Mutating an antibody Fv against a PAAR motif protein

The target was a PAAR motif protein from Burkholderiaceae: MRDISGRDVAREGDTTDHGGTVTEGASDYTQLGIPVALDGHLVECPKCGGTYPIIATGSMTHKGKRVAYLGDKTACGAVLMRRV

The starting Fv, numbered sequentially along each chain, was: VH: QVQLQESGPGLVKPSQTLSLTCSFSGFKSPLSDMDVGWIRQPSGKGLEWLAHINSDDDKYYNPSLKSRLTISKDTSKNQVSLKITSVTAADTAVYFCARIIPLPRAFQSWGQGTLVTVSS VL: DIQMTQSTSSLSASVGDRVTITCRASQSITKWFNWYQQKPGKAVKLLIYWAYFLDSGVPSRFSGSGSGTDYTLTISSLQQEDFATYFCQQSYSNSPTFGQGTKLEIK

Computed backbone of the complex, before any changes:
């Protein structure tokens, strides 16, 4: 599941460059059994001391919400990354 | 509980320098990781952004006031300061500090404000 | 500077009404747009950021929409505690600007 520039979808459990974690995903839309993250799904951020929504900018949608991809940012400025 | 509190002189004479301090308490993150801004509101009027300072220490000033404004951050004291030089009666306002969410640079957490009156 | 215009300075409504407040930017700001609430004697409160995200603790009767130059705040069923002044704000540029405010009063 990749966007037109080849970025893979973000998922619940993915990390950020702030050391944060994606805590939400669409239970009805999965990649390899893991819920895909959408616009507005929350990310805990230890660096910024709170929870912040993903701001998804891609064109793919699921039930009217944009699908998030690796490289998308949260409201605190963190960049989504694949869990190692 | 995250709290911001403005501190200022209350009364300042024309042509003097107005100095304001914003103190932060209850944060999970250090001030060095925060973006902070100053906004003012003259009595019965709207909100005017003055300046903000980012976590990387980049500073931004309202162009109409730029030459008179200085914003700084003292992470050892958990404080952000604003100075306004050469004040006039037009600088009479309530002054707020606020923490900024970087995207979309929204003022999320505001202090209660401190009134500054410029009077001879 | 990007100018933010709230065409209505004052608006009267009754508890239970659906209320819409509008704001127009002088150029496209692509959802770099926020709404604030201010009550007398209270701290200013962020309601909505990125045009449509509710800040934590904001009641679901508040919603935001819009794109480009035109943005709206909607209160689906007005409550007594919602009488306040509402400000829009752009953050598209490095010099944020606010609308003049719309005061929502009891009819």
């Amino acid at each position: 599941m990749r966007d037109i520039s080849g970025r893979d979808v973000a998922r619940e459990g993915d990390t950020t460059d702030h050391g944060g974690t994606v805590t939400e995903g669409a239970s009805d839309y999965t990649q390899l059994g893991i819920p895909v993250a959408l616009d507005g799904h929350l990310v805990e951020c230890p660096k910024c001391g709170g929870t912040y929504p993903i701001i998804a900018t891609g064109s793919m949608t699921h039930k009217g919400k944009r699908v998030a991809y690796l490289g998308d940012k949260t409201a605190c400025g963190a960049v989504l990354m694949r869990r190692v | 509980q995250v709290q911001l509190q403005e501190s200022g002189p209350g009364l300042v004479k024309p042509s003097q320098t107005l100095s304001l301090t914003c103190s932060f308490s209850g944060f999970k993150s250090p001030l060095s990781d925060m973006d902070v801004g100053w906004i003012r509101q003259p009595s019965g009027k709207g909100l005017e952004w003055l300046a903000h300072i980012n976590s990387d220490d980049d500073k931004y000033y309202n162009p109409s006031l730029k030459s008179r404004l200085t914003i700084s951050k003292d992470t050892s004291k958990n404080q952000v300061s604003l100075k306004i030089t050469s004040v006039t009666a037009a600088d009479t306002a309530v002054y707020f500090c606020a923490r900024i969410i970087p995207l979309p640079r929204a003022f999320q957490s505001w202090g209660q404000g401190t009134l500054v009156t410029v009077s001879s | 500077d990007i100018q933010m215009t709230q065409s209505t300075s004052s608006l009267s409504a009754s508890v239970g009404d659906r209320v819409t407040i509008t704001c127009r930017a002088s150029q496209s700001i692509t959802k770099w747009f926020n709404w604030y609430q201010q009550k007398p004697g209270k701290a200013v409160k962020l309601l909505i950021y990125w045009a449509y995200f509710l800040d934590s603790g904001v009641p679901s009767r508040f919603s935001g929409s819009g794109s480009g130059t035109d943005y709206t705040l909607t209160i689906s069923s007005l409550q007594q505690e919602d009488f306040a002044t509402y400000f829009c704000q752009q953050s598209y540029s490095n010099s944020p600007t606010f609308g003049q405010g719309t005061k929502l009063e009891i009819k």

All structures and binding changes described here were computational predictions, not laboratory measurements.

1. Light-chain Phe53Ile was predicted to weaken binding greatly compared with the starting design, which served as the reference. In CDR-L2, Phe53 had rested against the target's Gly40 and Pro53, whereas the variant could not be placed reliably on the target. A flat ring pairs well with glycine and proline, and branched isoleucine probably covered that surface less well.

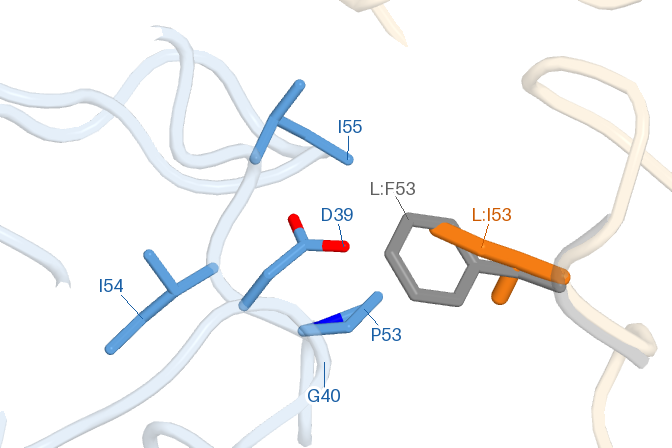
Light-chain Phe53Ile near target Gly40 and Pro53, with the old side chain in gray, the new one in orange and target residues in blue. Each close-up shows one of several predicted models, with close polar atoms joined by dashes; the description keeps to bonds found in a majority of the models.

2. Heavy-chain Ser29Asp, in CDR-H1, sharply weakened predicted binding. Serine had formed hydrogen bonds to the backbone of target Lys47 and Gly49 and touched Cys48. The variant's binding position was uncertain, but a larger, negatively charged side chain may fit poorly so close to backbone carbonyls.

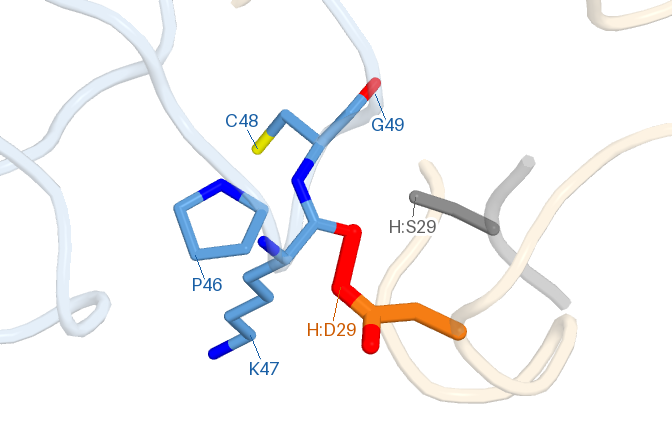
Heavy-chain Ser29Asp beside target Pro46, Lys47, Cys48 and Gly49.

3. Together, heavy-chain Asp33His and Pro102Gly were predicted to weaken binding severely. Asp33 in CDR-H1 had lain against target Lys47, and Pro102 in CDR-H3 against target Cys76. No dependable arrangement emerged for the variant. Histidine adds bulk and glycine loosens a loop, but neither mutation could be blamed individually.

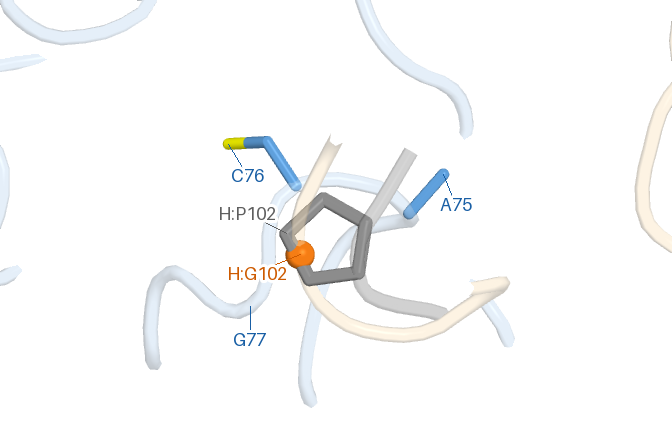
Heavy-chain Pro102Gly with target Ala75, Cys76 and Gly77.

4. Pairing heavy-chain Ser29Asp with light-chain Trp50Met left predicted binding much weaker. Trp50, in CDR-L2, had covered target Ile55, and the new contacts could not be assigned. Methionine lacks tryptophan's broad face, but Ser29Asp had already caused a large loss alone, so this variant revealed little about position 50.

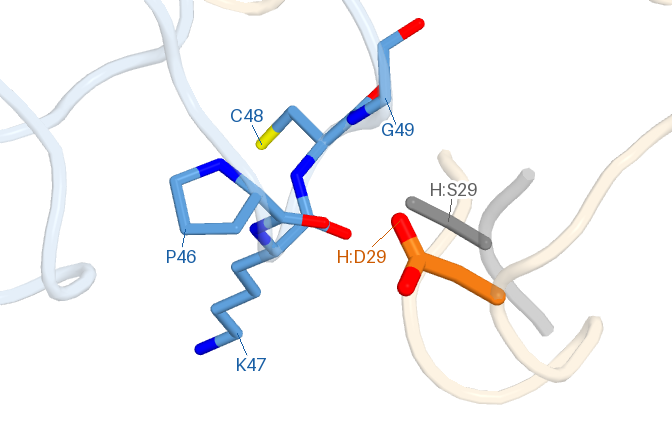
Heavy-chain Ser29Asp near target Pro46 through Gly49, with the variant superimposed on the earlier design's pose.

5. Heavy-chain Leu103Phe was predicted to weaken binding by a wide margin. This CDR-H3 leucine had nestled against target Lys73 and Ala75, while its backbone formed a hydrogen bond with that of Ala75. The variant had no well-defined placement. A bulkier, stiffer ring may have kept the two backbones from approaching closely.

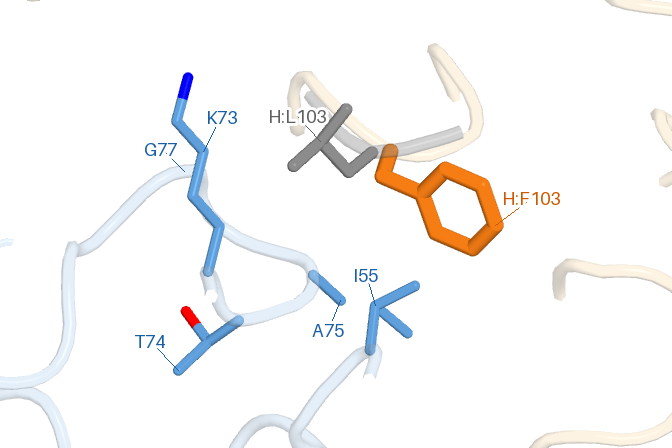
Heavy-chain Leu103Phe among target Ile55, Lys73, Thr74, Ala75 and Gly77.

6. With heavy-chain Ile101Phe, also in CDR-H3, computed binding weakened steeply. Isoleucine had made a nonpolar contact with target Ala75. The modelled complex was too uncertain to show where phenylalanine went, although a shape mismatch between the ring and the space around that alanine was plausible.

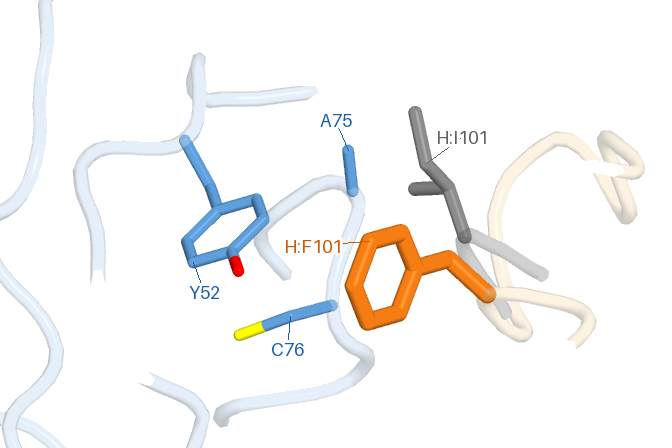
Heavy-chain Ile101Phe near target Tyr52, Ala75 and Cys76.

7. Heavy-chain Ile101Val was predicted to weaken binding greatly as well. Valine keeps isoleucine's branching but is one carbon smaller, so it may have reached target Ala75 less well, though there was no reliable structure to confirm this. With both a larger and a smaller residue disfavored, the position appeared to depend on shape as well as hydrophobicity.

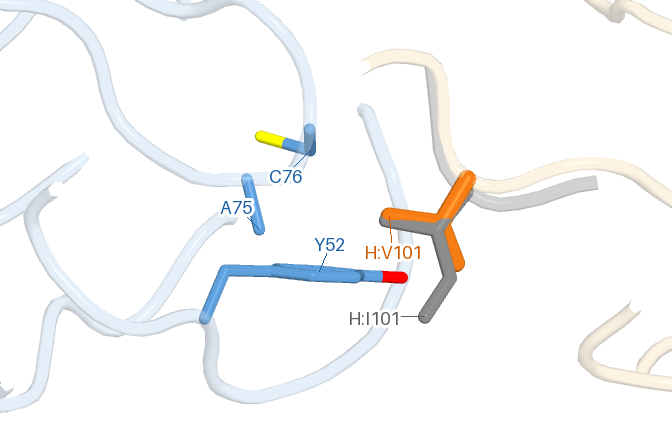
Heavy-chain Ile101Val near target Tyr52, Ala75 and Cys76.

8. The combination of heavy-chain Asp33Glu and Arg99Asn weakened predicted binding. Asp33 had touched target Lys47, and Arg99 in CDR-H3 had donated a hydrogen bond to the backbone of target Cys48. Glutamate lengthens the first side chain and asparagine shortens and neutralizes the second. Either could have disturbed the fit, but the variant's contacts remained unresolved.

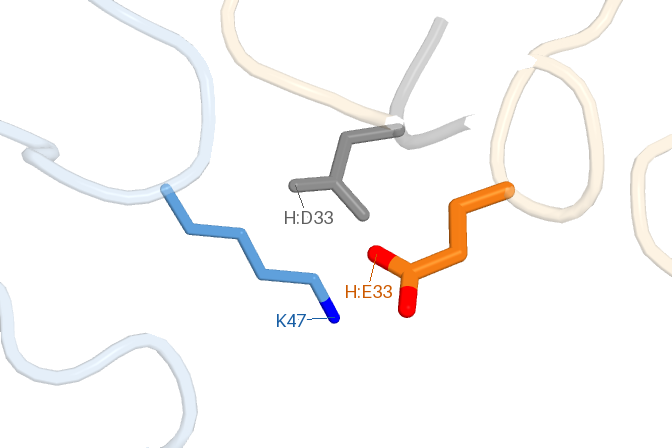
Heavy-chain Asp33Glu beside target Lys47.

9. Light-chain Tyr49Pro was predicted to weaken binding drastically. This framework tyrosine, just before CDR-L2, had leaned on target Pro53, and the variant gave no trustworthy binding geometry. Proline removes the aromatic ring and restricts the backbone, so it may have both lost the contact and distorted the neighboring loop.

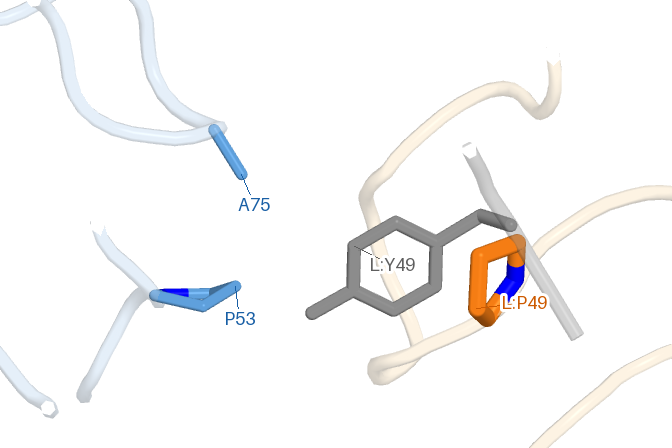
Light-chain Tyr49Pro with target Pro53 and Ala75.

10. Heavy-chain Ser29Gly with Ile101Val was predicted to weaken binding, and the starting design remained the reference. Glycine removed the serine side chain that had sat by target Lys47, Cys48 and Gly49, while valine shortened the residue facing target Ala75. The loss was smaller than with Ile101Val alone, suggesting that glycine partly compensated, but the uncertain structure offered no explanation.

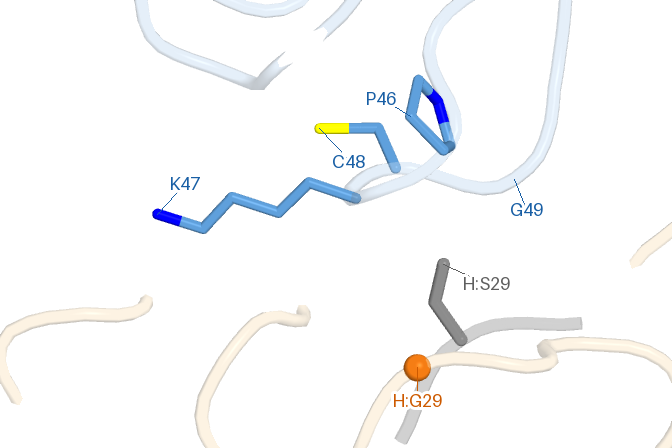
Heavy-chain Ser29Gly near target Pro46 through Gly49, with the variant superimposed on the earlier design's pose.

11. Heavy-chain Pro104Val, in CDR-H3, was predicted to strengthen binding. Proline had made no consistent target contact, whereas valine lay against target Ala75 and formed a backbone-to-backbone hydrogen bond with it. Proline has no amide hydrogen to donate, so supplying one probably helped. Nearby, heavy-chain Ile101 gained contact with target Cys76, and heavy-chain Leu103 with target Cys76 and Gly77. This variant became the reference.

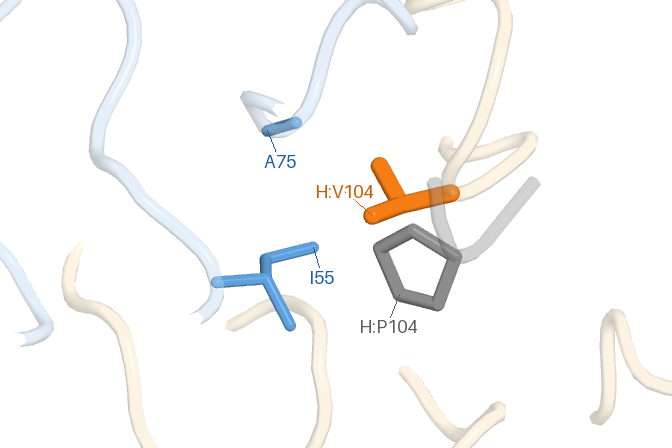
Heavy-chain Pro104Val beside target Ile55 and Ala75.

12. Adding heavy-chain Asp33Asn strengthened predicted binding further, and the mutation was carried forward. Aspartate had simply rested against target Lys47, but asparagine formed a hydrogen bond to its backbone. An acid might seem the natural partner for lysine, yet the similarly sized amide can donate to a backbone carbonyl, which probably mattered more here.

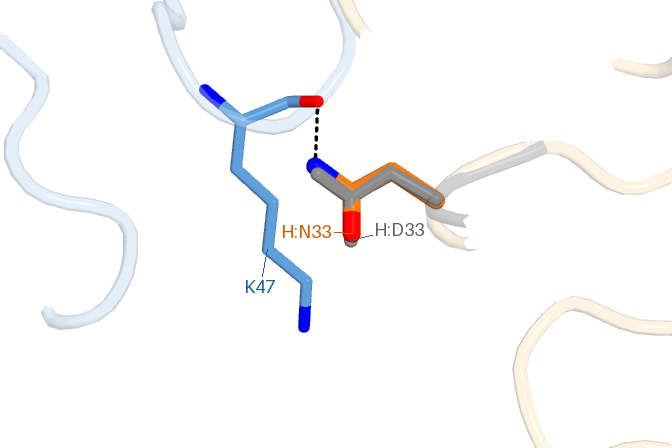
Heavy-chain Asp33Asn beside target Lys47.

13. Light-chain Ala51Thr in CDR-L2 and Pro96Ser in CDR-L3 were jointly predicted to strengthen binding, and both entered the reference. Neither position touched the target consistently before or after, so the contacts did not explain the gain. An indirect effect on loop shape was possible, and the two contributions could not be separated.

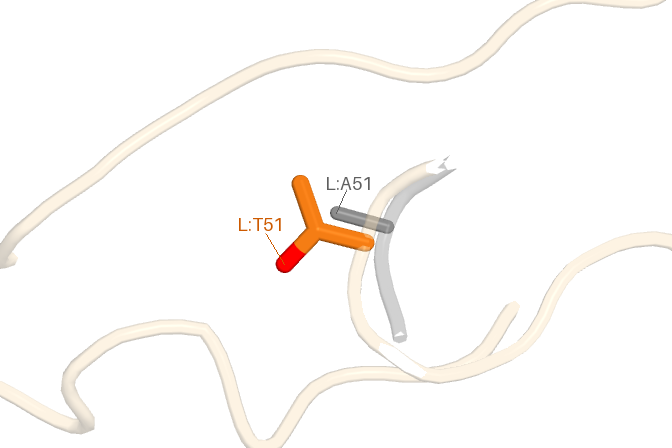
Light-chain Ala51Thr, with no target residue close enough to be drawn.

14. Heavy-chain Gln108Glu left predicted binding essentially unchanged and was not retained. This CDR-H3 glutamine had only grazed target Tyr52, while glutamate lay against it and formed a hydrogen bond. The cost of drawing a charged group out of water may have cancelled the benefit.

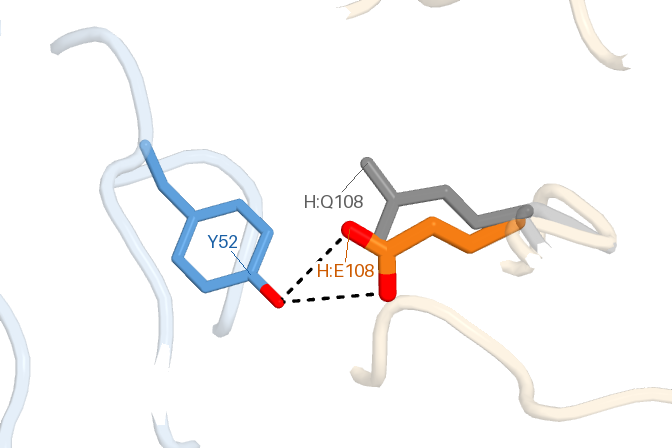
Heavy-chain Gln108Glu beside target Tyr52.

15. Light-chain Tyr52Phe was predicted to weaken binding, so the reference kept its tyrosine. That CDR-L2 residue had formed a hydrogen bond with target Asp39, whereas phenylalanine made no lasting contact. Since the two side chains differ only by a hydroxyl, losing that bond was the likely cause.

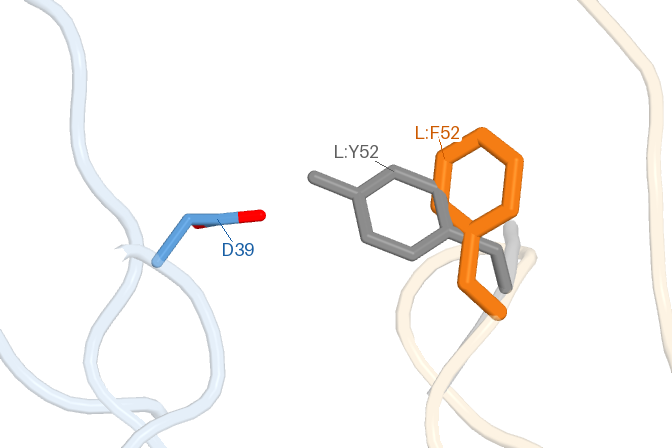
Light-chain Tyr52Phe beside target Asp39.

The best design was variant 13, which carried heavy-chain Asp33Asn and Pro104Val with light-chain Ala51Thr and Pro96Ser. It was predicted to bind far more strongly than the starting Fv, and its interface was modelled with confidence.

Its sequence was: VH: QVQLQESGPGLVKPSQTLSLTCSFSGFKSPLSNMDVGWIRQPSGKGLEWLAHINSDDDKYYNPSLKSRLTISKDTSKNQVSLKITSVTAADTAVYFCARIIPLVRAFQSWGQGTLVTVSS VL: DIQMTQSTSSLSASVGDRVTITCRASQSITKWFNWYQQKPGKAVKLLIYWTYFLDSGVPSRFSGSGSGTDYTLTISSLQQEDFATYFCQQSYSNSSTFGQGTKLEIK

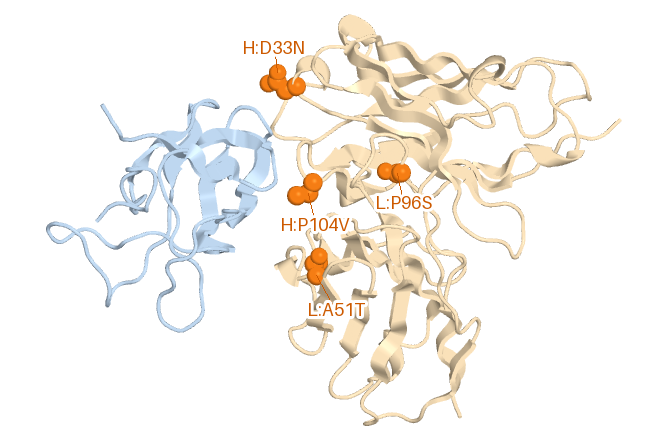
The whole final complex, with the target in pale blue, the binder in pale orange and side chains that differ from the start as orange spheres.

Against this target, the predictions favored a CDR-H3 that fitted closely along the target's Lys73 to Gly77 segment. Heavy-chain Ile101, Pro102, Leu103 and Val104 supplied nonpolar contacts, and the last two formed backbone hydrogen bonds with target Ala75. The preferred side chains were aliphatic and closely sized: isoleucine over valine or phenylalanine at 101, leucine over phenylalanine at 103, and valine, with its free backbone amide, over proline at 104.

At the target's Lys47 and Cys48, the favored design offered hydrogen bond donors to the backbone through heavy-chain Ser29, Asn33 and Arg99. Neutral polar residues did better than aspartate at both 29 and 33. The light chain contributed aromatic surfaces, with Tyr49 and Phe53 on target Pro53, Trp50 on target Ile55, and Tyr52 bonded to target Asp39.

The predictions thus argued for keeping those donors and rings, and for avoiding light-chain proline at 49, phenylalanine at 52 and isoleucine at 53. Support was less direct for heavy-chain Arg99 and Pro102 and light-chain Trp50, Thr51 and Ser96, because those positions were only ever changed alongside another.